# Editing a minibinder against a YhgE/Pip domain protein

The target is a YhgE/Pip C-terminal domain protein from Methanosarcina, possibly just one domain of it: MVTCIGTAVAGSSADQVQAASLNVTRDGVNYISGQVQIAQTDNGEINQASKNNLKVVYDKDGNIKKVVARLDEEQQVDSWSNNGDNEIDTSSEQGFGISKIENGVNVDLYQLQHAAQTSDGTINQKQSAVVKVKLKENKEVVSVKLKQKQEVKSEQKQVIKYQKQV

The starting design is a 77-residue minibinder: NRPESIRELYEELIENSGGLSLHELFARFTQEVQAFIREQLANLRGRERRRAASRLMKELSEVMNEVFERYYGAEAQ

The two are predicted to dock like this:
Amino acid sequence: MVTCIGTAVAGSSADQVQAASLNVTRDGVNYISGQVQIAQTDNGEINQASKNNLKVVYDKDGNIKKVVARLDEEQQVDSWSNNGDNEIDTSSEQGFGISKIENGVNVDLYQLQHAAQTSDGTINQKQSAVVKVKLKENKEVVSVKLKQKQEVKSEQKQVIKYQKQV
Amino acid sequence: NRPESIRELYEELIENSGGLSLHELFARFTQEVQAFIREQLANLRGRERRRAASRLMKELSEVMNEVFERYYGAEAQ
Repeated sequence: MVTCIGTAVAGSSADQVQAASLNVTRDGVNYISGQVQIAQTDNGEINQASKNNLKVVYDKDGNIKKVVARLDEEQQVDSWSNNGDNEIDTSSEQGFGISKIENGVNVDLYQLQHAAQTSDGTINQKQSAVVKVKLKENKEVVSVKLKQKQEVKSEQKQVIKYQKQV
Repeated sequence: NRPESIRELYEELIENSGGLSLHELFARFTQEVQAFIREQLANLRGRERRRAASRLMKELSEVMNEVFERYYGAEAQ
């Protein structure tokens, strides 16, 4: 979790990135991930939350049956003193790769979001990624499921912009 | 020589990784990117800070696309 208290300047902005690399083999699970959240507001509040969780489910014989990784990031940034020009700048991108390796599978992913505005209002950013890997009794990978979702919402007195990416 | 961009940061990590797995490179890259972004924004305010943050996020996006192309596009070469 990264906490960033913004300095009161003109407008507000929110930026967040998360990335993960999950390796699942007959020999085990290797999971490496990171999350970064940065926010700024000229006069208002910043709320940040994140979740990073790995679950490994074993069968009765002690073999890996399922692996689930979940990453979530959410930011809410309020601005109360901007008499600016109603500029809104948002962007989002996400990507993933899945590769079969000799004894298993690699799953790599990233998500990033940027939002900035110069008017009074609220920026909400959410992004999540869930990776599920299932194995057979013979330890072969049966399925890899990946879901990535991004959502950005900007509320202003004059204009409400809403962007969702799934 | 300290990196002056997210691209240089990534290339330096790759050059110095010597046998590190993709997992370990991701972990180090993520940590270094956070520190780099904070340093770049430390003395900026207002519109200048917002514009710098936008530029950094665009650069990061470009680098991440290239990282994924490098590691997942290798079989197409």

The site is mostly beta strand, with small and hydrophobic side chains scattered among polar and acidic ones. The binder's second helix lies along the target's Ile32, Gly34, Val36 and Ile38. Its third helix runs from the target's Ser13 and Gln40, past Asp15 and Glu93, to Tyr110 and Asp108.

All structures and binding effects here are computed, not measured, and may be mistaken. Each mutant carries one edit to the binder and is compared with the baseline, the best design up to that point.

1. What does Leu22His do to predicted binding? Nothing. The binder's Leu22 sits in a loop and rests against the target's Asp108. Histidine keeps that contact and adds a hydrogen bond, a natural pairing with a carboxylate. Elsewhere, however, the binder's Arg47 loses its salt bridge to the target's Asp85, and its Asn65 loses a hydrogen bond to the target's Tyr110. Gains and losses may cancel, and the baseline keeps leucine.

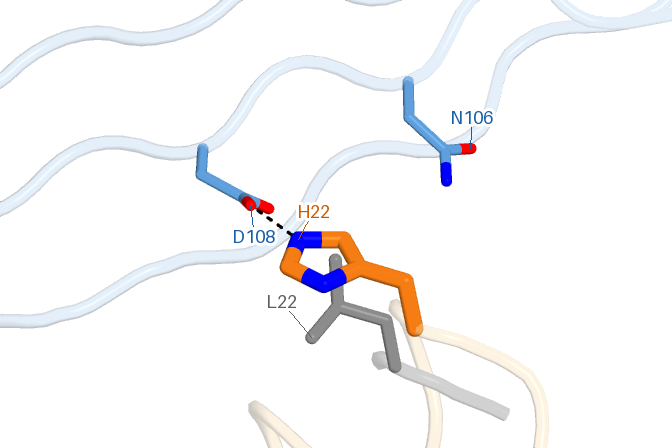
Leu22His beside the target's Asn106 and Asp108, with the old side chain in gray, the new one in orange and target residues in blue. The close-ups each come from a single predicted structure, whose polar contacts are dashed; a bond that most other predictions lack is treated as absent in the text.

2. Is Ala53Ser predicted to bind at least as well as the baseline? Yes, it matches it. Ala53, on the third helix, only grazes the target's Asp15 and His114. Serine adds a hydroxyl that hydrogen-bonds to Asp15 while taking up little extra room. The new bond may be worth little more than the bonds to water it replaces, and alanine stays.

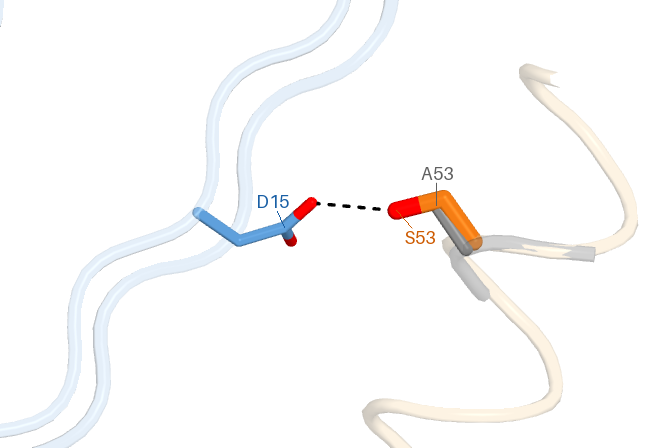
Ala53Ser with the target's Asp15.

3. True or false: Asn65Ile changes predicted binding very little. True. From the third helix, Asn65 hydrogen-bonds to the target's Glu93 and Tyr110. Isoleucine cannot make such bonds with its side chain and simply leans on Glu93. Since the swap has no clear cost, the asparagine's bonds probably contribute little. The baseline is unchanged.

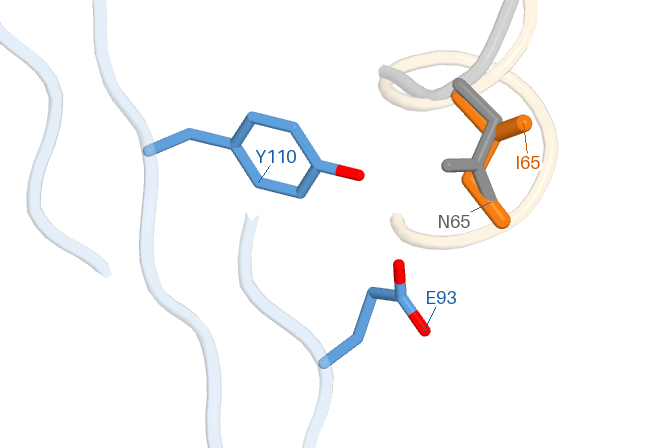
Asn65Ile with the target's Glu93 and Tyr110.

4. Which way does Tyr72Phe move predicted binding? Down. Near the end of the third helix, Tyr72 lies against the target's Gly97, Ile98, Ser99 and Asp108, and hydrogen-bonds to Asp108 and the Gly97 backbone. Phenylalanine lacks only the hydroxyl, yet it retains just the packing against Asp108. The hydroxyl seems both to supply polar contacts and to hold the ring in place, so tyrosine stays.

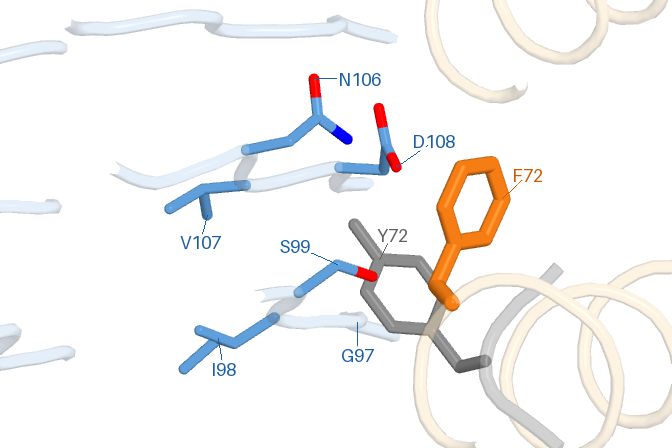
Tyr72Phe with the target's Gly97 to Ser99 and Asn106 to Asp108.

5. Does Tyr72Ser clear the bar set by the baseline? No, its predicted binding falls short. Serine has a hydroxyl, but on a side chain much shorter than tyrosine's. The mutant cannot be placed reliably on the target, so there are no new contacts to interpret. Together with the phenylalanine result, this suggests that the position needs both the ring and the hydroxyl at its tip. Tyr72 is kept.

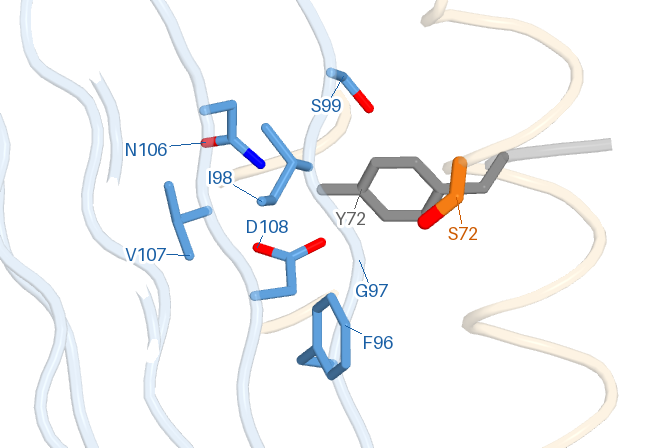
Tyr72Ser with the target's Phe96 to Ser99 and Asn106 to Asp108.

6. True or false: Met57Glu makes little difference to predicted binding. False; it deteriorates. Met57, in the middle of the third helix, packs against the target's Asp15 and His114. With glutamate, the modelled binding arrangement is too uncertain to read. A plausible cause is that a flexible, neutral side chain has given way to a negative charge right beside Asp15. Methionine remains.

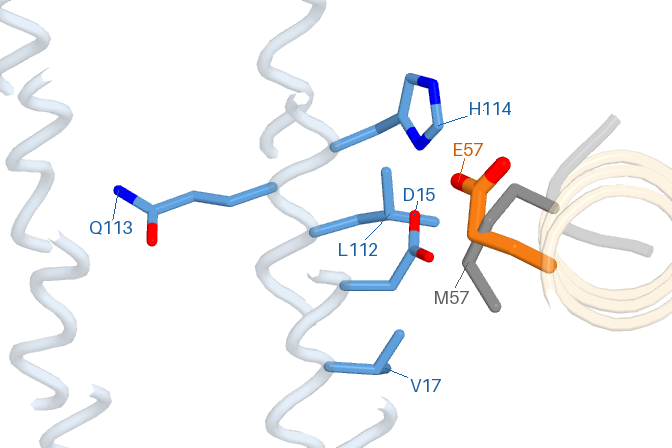
Met57Glu with the target's Asp15, Val17, Leu112, Gln113 and His114.

7. What is the predicted effect of Asn65Asp on binding? Neutral. Aspartate keeps the asparagine's hydrogen bond to the target's Tyr110, but puts a like charge near its former partner Glu93. It also forms a salt bridge with the target's Lys164, which may offset the repulsion. With isoleucine tolerated too, this looks like a forgiving position. The baseline retains asparagine.

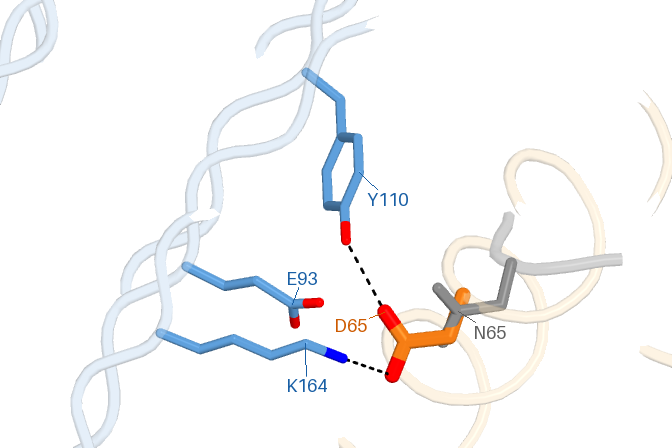
Asn65Asp with the target's Glu93, Tyr110 and Lys164.

8. Is Ser54Thr expected to hold its own against the baseline? Yes, the two are about level. Ser54, on the third helix, hydrogen-bonds to the target's Asp89 and touches His114. Threonine, with its extra methyl group, keeps the His114 contact but loses the bond. The binder's Arg47 also lets go of the target's Asp85. Neither polar link appears essential, and serine stays.

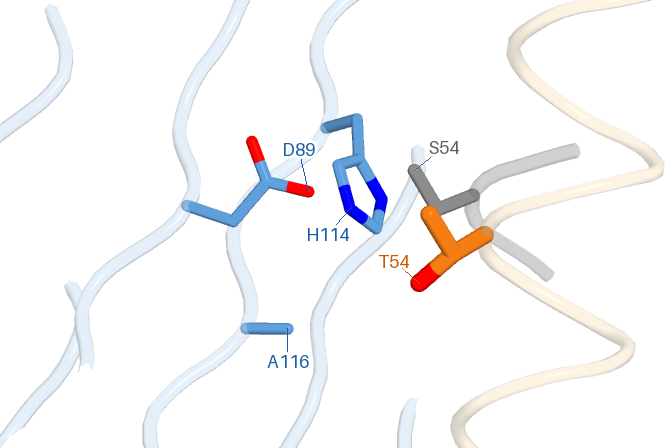
Ser54Thr with the target's Asp89, His114 and Ala116.

9. True or false: Arg49Tyr leaves predicted binding much as it is. False; it improves. Early in the third helix, Arg49 packs against the target's Gln40. Tyrosine keeps that contact, adds packing against Ser13 and hydrogen-bonds to the backbone of Ala39. In the neighboring binder loop, the backbones of Leu44 and Gly46 now bond to the target's Gln40 too. A rigid ring with a polar tip probably suits this uncharged patch better than a flexible cation, and may help seat the loop. This mutant becomes the baseline.

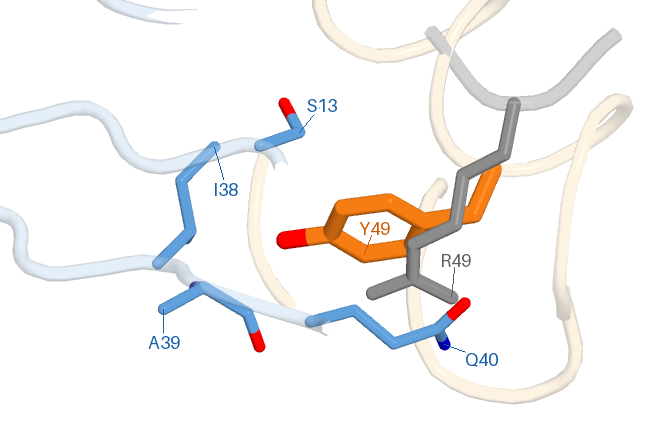
Arg49Tyr with the target's Ser13, Ile38, Ala39 and Gln40.

10. How does Glu75Asn affect predicted binding? Negligibly. Glu75 lies in the binder's tail, beyond the third helix, and has no lasting contact with the target. Asparagine has none either. Removing a negative charge could matter near an acidic surface, but this one is presumably too loosely placed to count. The edit is not carried forward.

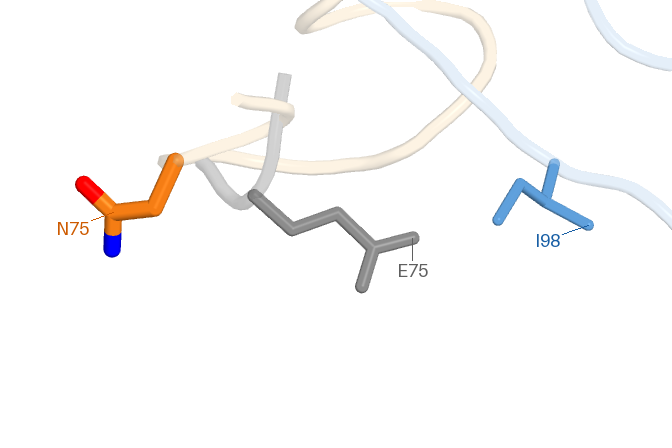
Glu75Asn with the target's Ile98.

11. Does Arg47Ile at least equal the baseline in predicted binding? Yes, it ties. In this baseline, Arg47, at the start of the third helix, merely brushes the target's Val9, and isoleucine brushes Ala10 instead. The larger change is at the binder's Arg50, which trades its salt bridge with the target's Asp42 for one with Glu87, bonds to the Ala10 backbone and packs against Ala116. That looks like a roughly even exchange, and Arg47 stays.

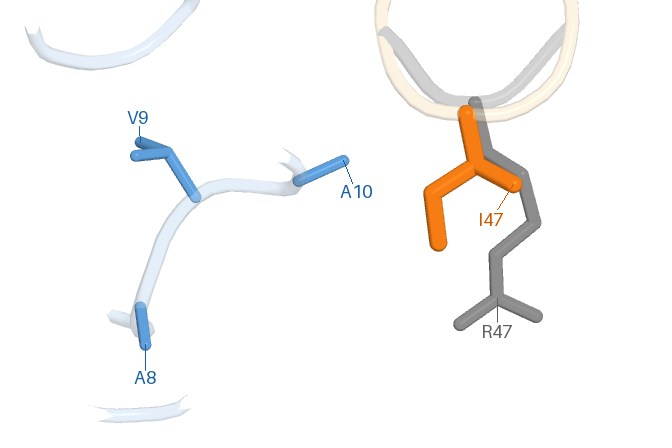
Arg47Ile with the target's Ala8, Val9 and Ala10.

12. True or false: Arg38Gln has little effect on predicted binding. True. Arg38, on the second helix, makes only glancing contact with the target's Val36 and Gln37. The shorter, neutral glutamine makes no consistent contact at all. Farther away, the binder's Tyr72 regains its bond to the target's Gly97 backbone, which comes and goes between models. There was apparently little to lose at position 38, and the baseline stands.

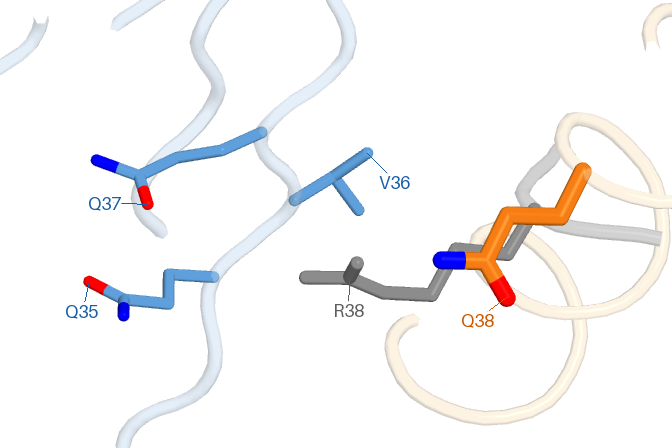
Arg38Gln with the target's Gln35, Val36 and Gln37.

13. What does Leu44Gln mean for predicted binding? No real change. Leu44 sits in the loop between the second and third helices and hydrogen-bonds to the target's Gln40 through its backbone. Glutamine makes the same bond, which likely explains why swapping a hydrophobic side chain for a polar one matters so little. The binder's Tyr72 again picks up the target's Gly97 backbone, with no clear benefit. Leucine is retained.

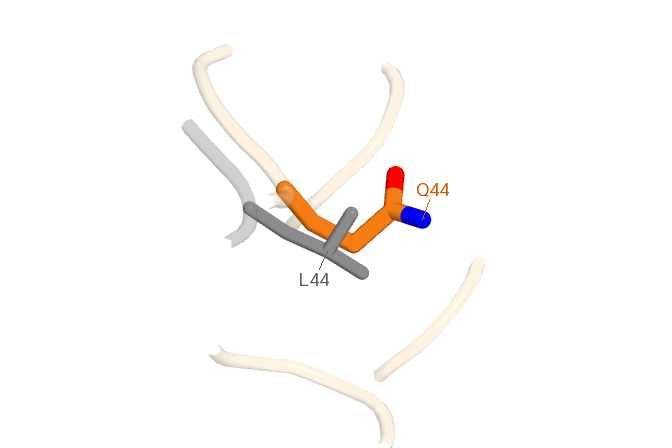
Leu44Gln, with no target residue near enough to be drawn.

14. Can Ser54Gln meet the baseline's predicted binding? Yes, it comes out about even. In the current baseline, Ser54 is only lightly in touch with the target's Asp89 and His114. The longer glutamine reaches Asp89 and hydrogen-bonds to it. Losing a bond to Asp89 with threonine made no clear difference, and neither does gaining one now, so this link seems to carry little weight. Serine stays.

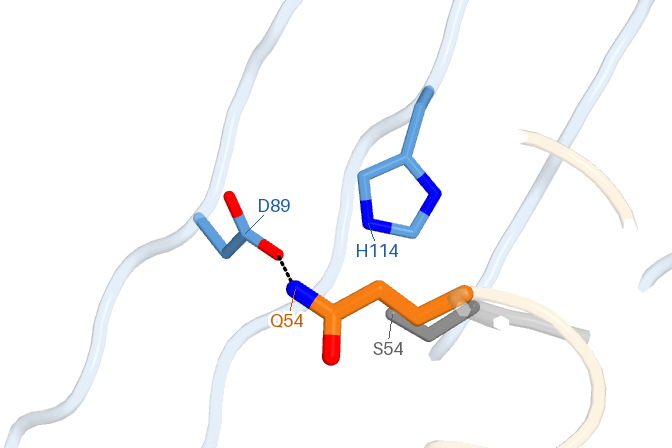
Ser54Gln with the target's Asp89 and His114.

15. True or false: Ala53Arg hardly alters predicted binding. False; it deteriorates sharply. Ala53 just skims the target's Ser13 and Asp15. Arginine packs against both and forms a salt bridge with Asp15, which looks attractive in isolation. But the binder's Leu44 and Gly46 lose their backbone bonds to the target's Gln40, and its Thr30 comes away from the target's Ala19. Since little serine was tolerated earlier, the likely problem is bulk that pushes the binder out of position. Alanine is kept.

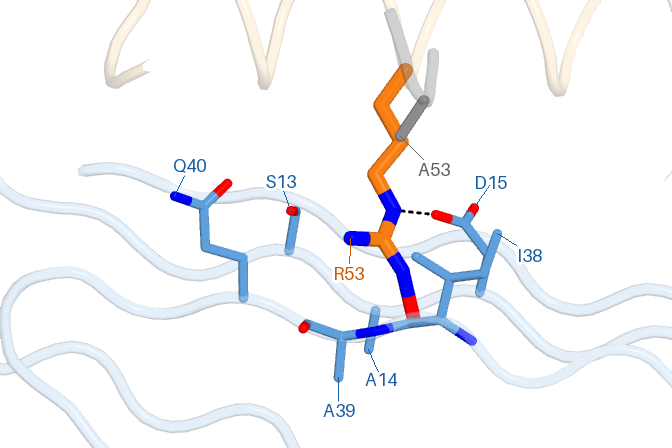
Ala53Arg with the target's Ser13 to Asp15 and Ile38 to Gln40.

16. How does His23Ser register in predicted binding? As neutral. Just ahead of the second helix, His23 hydrogen-bonds to the target's Ser21 and Asn106 and packs against Ser21 and Ile32. Serine keeps only the bond to Asn106. The contacts do not explain why so much can be shed at no clear cost. Histidine remains in the baseline.

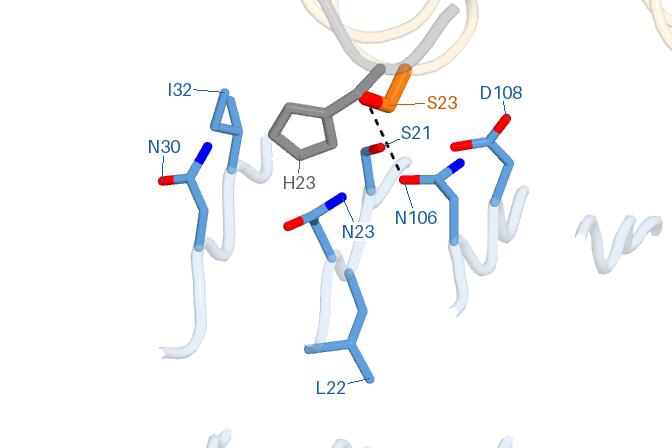
His23Ser with nearby target residues, including Ser21, Ile32 and Asn106.

17. Is Arg47Val predicted to be at least as good a binder as the baseline? Yes, it is on a par. Valine, like the arginine it replaces, has only a faint contact with the target's Val9. As with isoleucine, removing the charge and shortening the side chain has little consequence, which fits a position at the edge of the interface. The baseline keeps arginine.

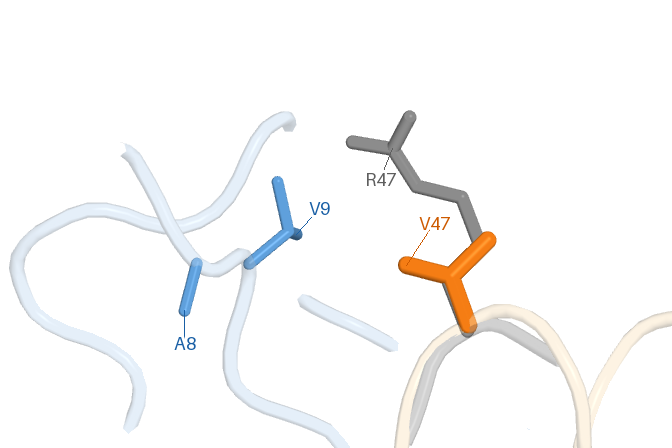
Arg47Val with the target's Ala8 and Val9.

18. True or false: Phe26Val barely shifts predicted binding. False; it improves. Phe26, on the second helix, packs against the target's Ala19, Ala20 and Asp108, whereas valine touches only Asp108. Its neighbors adjust: the binder's Thr30 gains packing against the target's Gly34 and Gln35, and its His23 now bonds to the target's Ser21 through the backbone instead of the side chain. The binder's Leu60 does lose contact with the target's Val17. The smaller residue may let the helix settle more snugly on the strands. This mutant becomes the baseline.

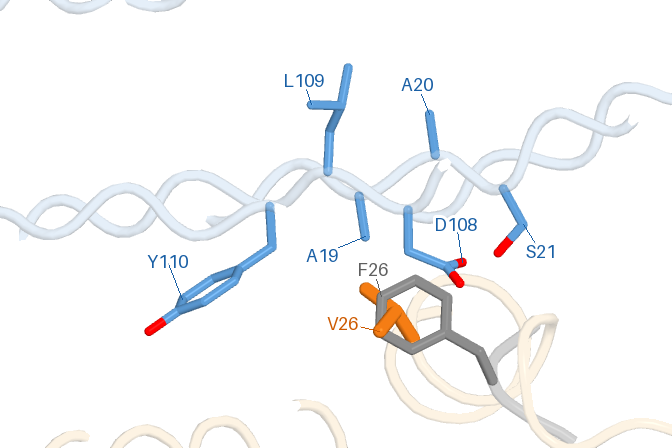
Phe26Val with the target's Ala19 to Ser21 and Asp108 to Tyr110.

The best design overall is Phe26Val/Arg49Tyr. It is predicted to bind far better than the starting design, and its interface is modelled with confidence.

Its sequence is: NRPESIRELYEELIENSGGLSLHELVARFTQEVQAFIREQLANLRGREYRRAASRLMKELSEVMNEVFERYYGAEAQ

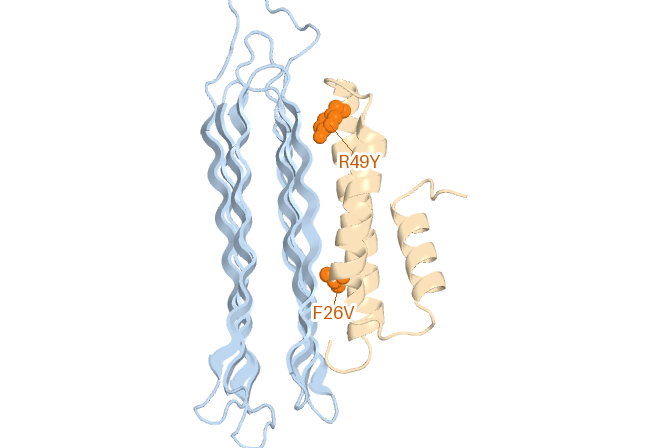
The whole final complex, with the target in pale blue, the binder in pale orange and the side chains that differ from the start as orange spheres.

So what does this target want from a binder? The predictions favor a tyrosine toward each end of the third helix. Tyr49 lies on the target's Ser13 and Gln40 and bonds to the Ala39 backbone, while Tyr72 covers the target's Gly97 to Ser99 and bonds to Gly97 and Asp108. Between them, the models prefer neutral methionine to glutamate at binder position 57, beside the target's Asp15. The binder's Met64 and Phe68 also pack against the target's Tyr110, though neither was varied.

Where the helices appear to lie close to the sheet, the predictions favor modest side chains: valine over phenylalanine at binder position 26, and alanine or serine at 53. Binder positions 22, 23, 38, 44, 47, 54, 65 and 75 accept the substitutions tried, and extra hydrogen bonds from them bring no clear predicted gain. The changes to avoid are removing the ring or the hydroxyl of Tyr72, placing an acid at 57, and putting a bulky arginine at 53, even for the sake of a salt bridge.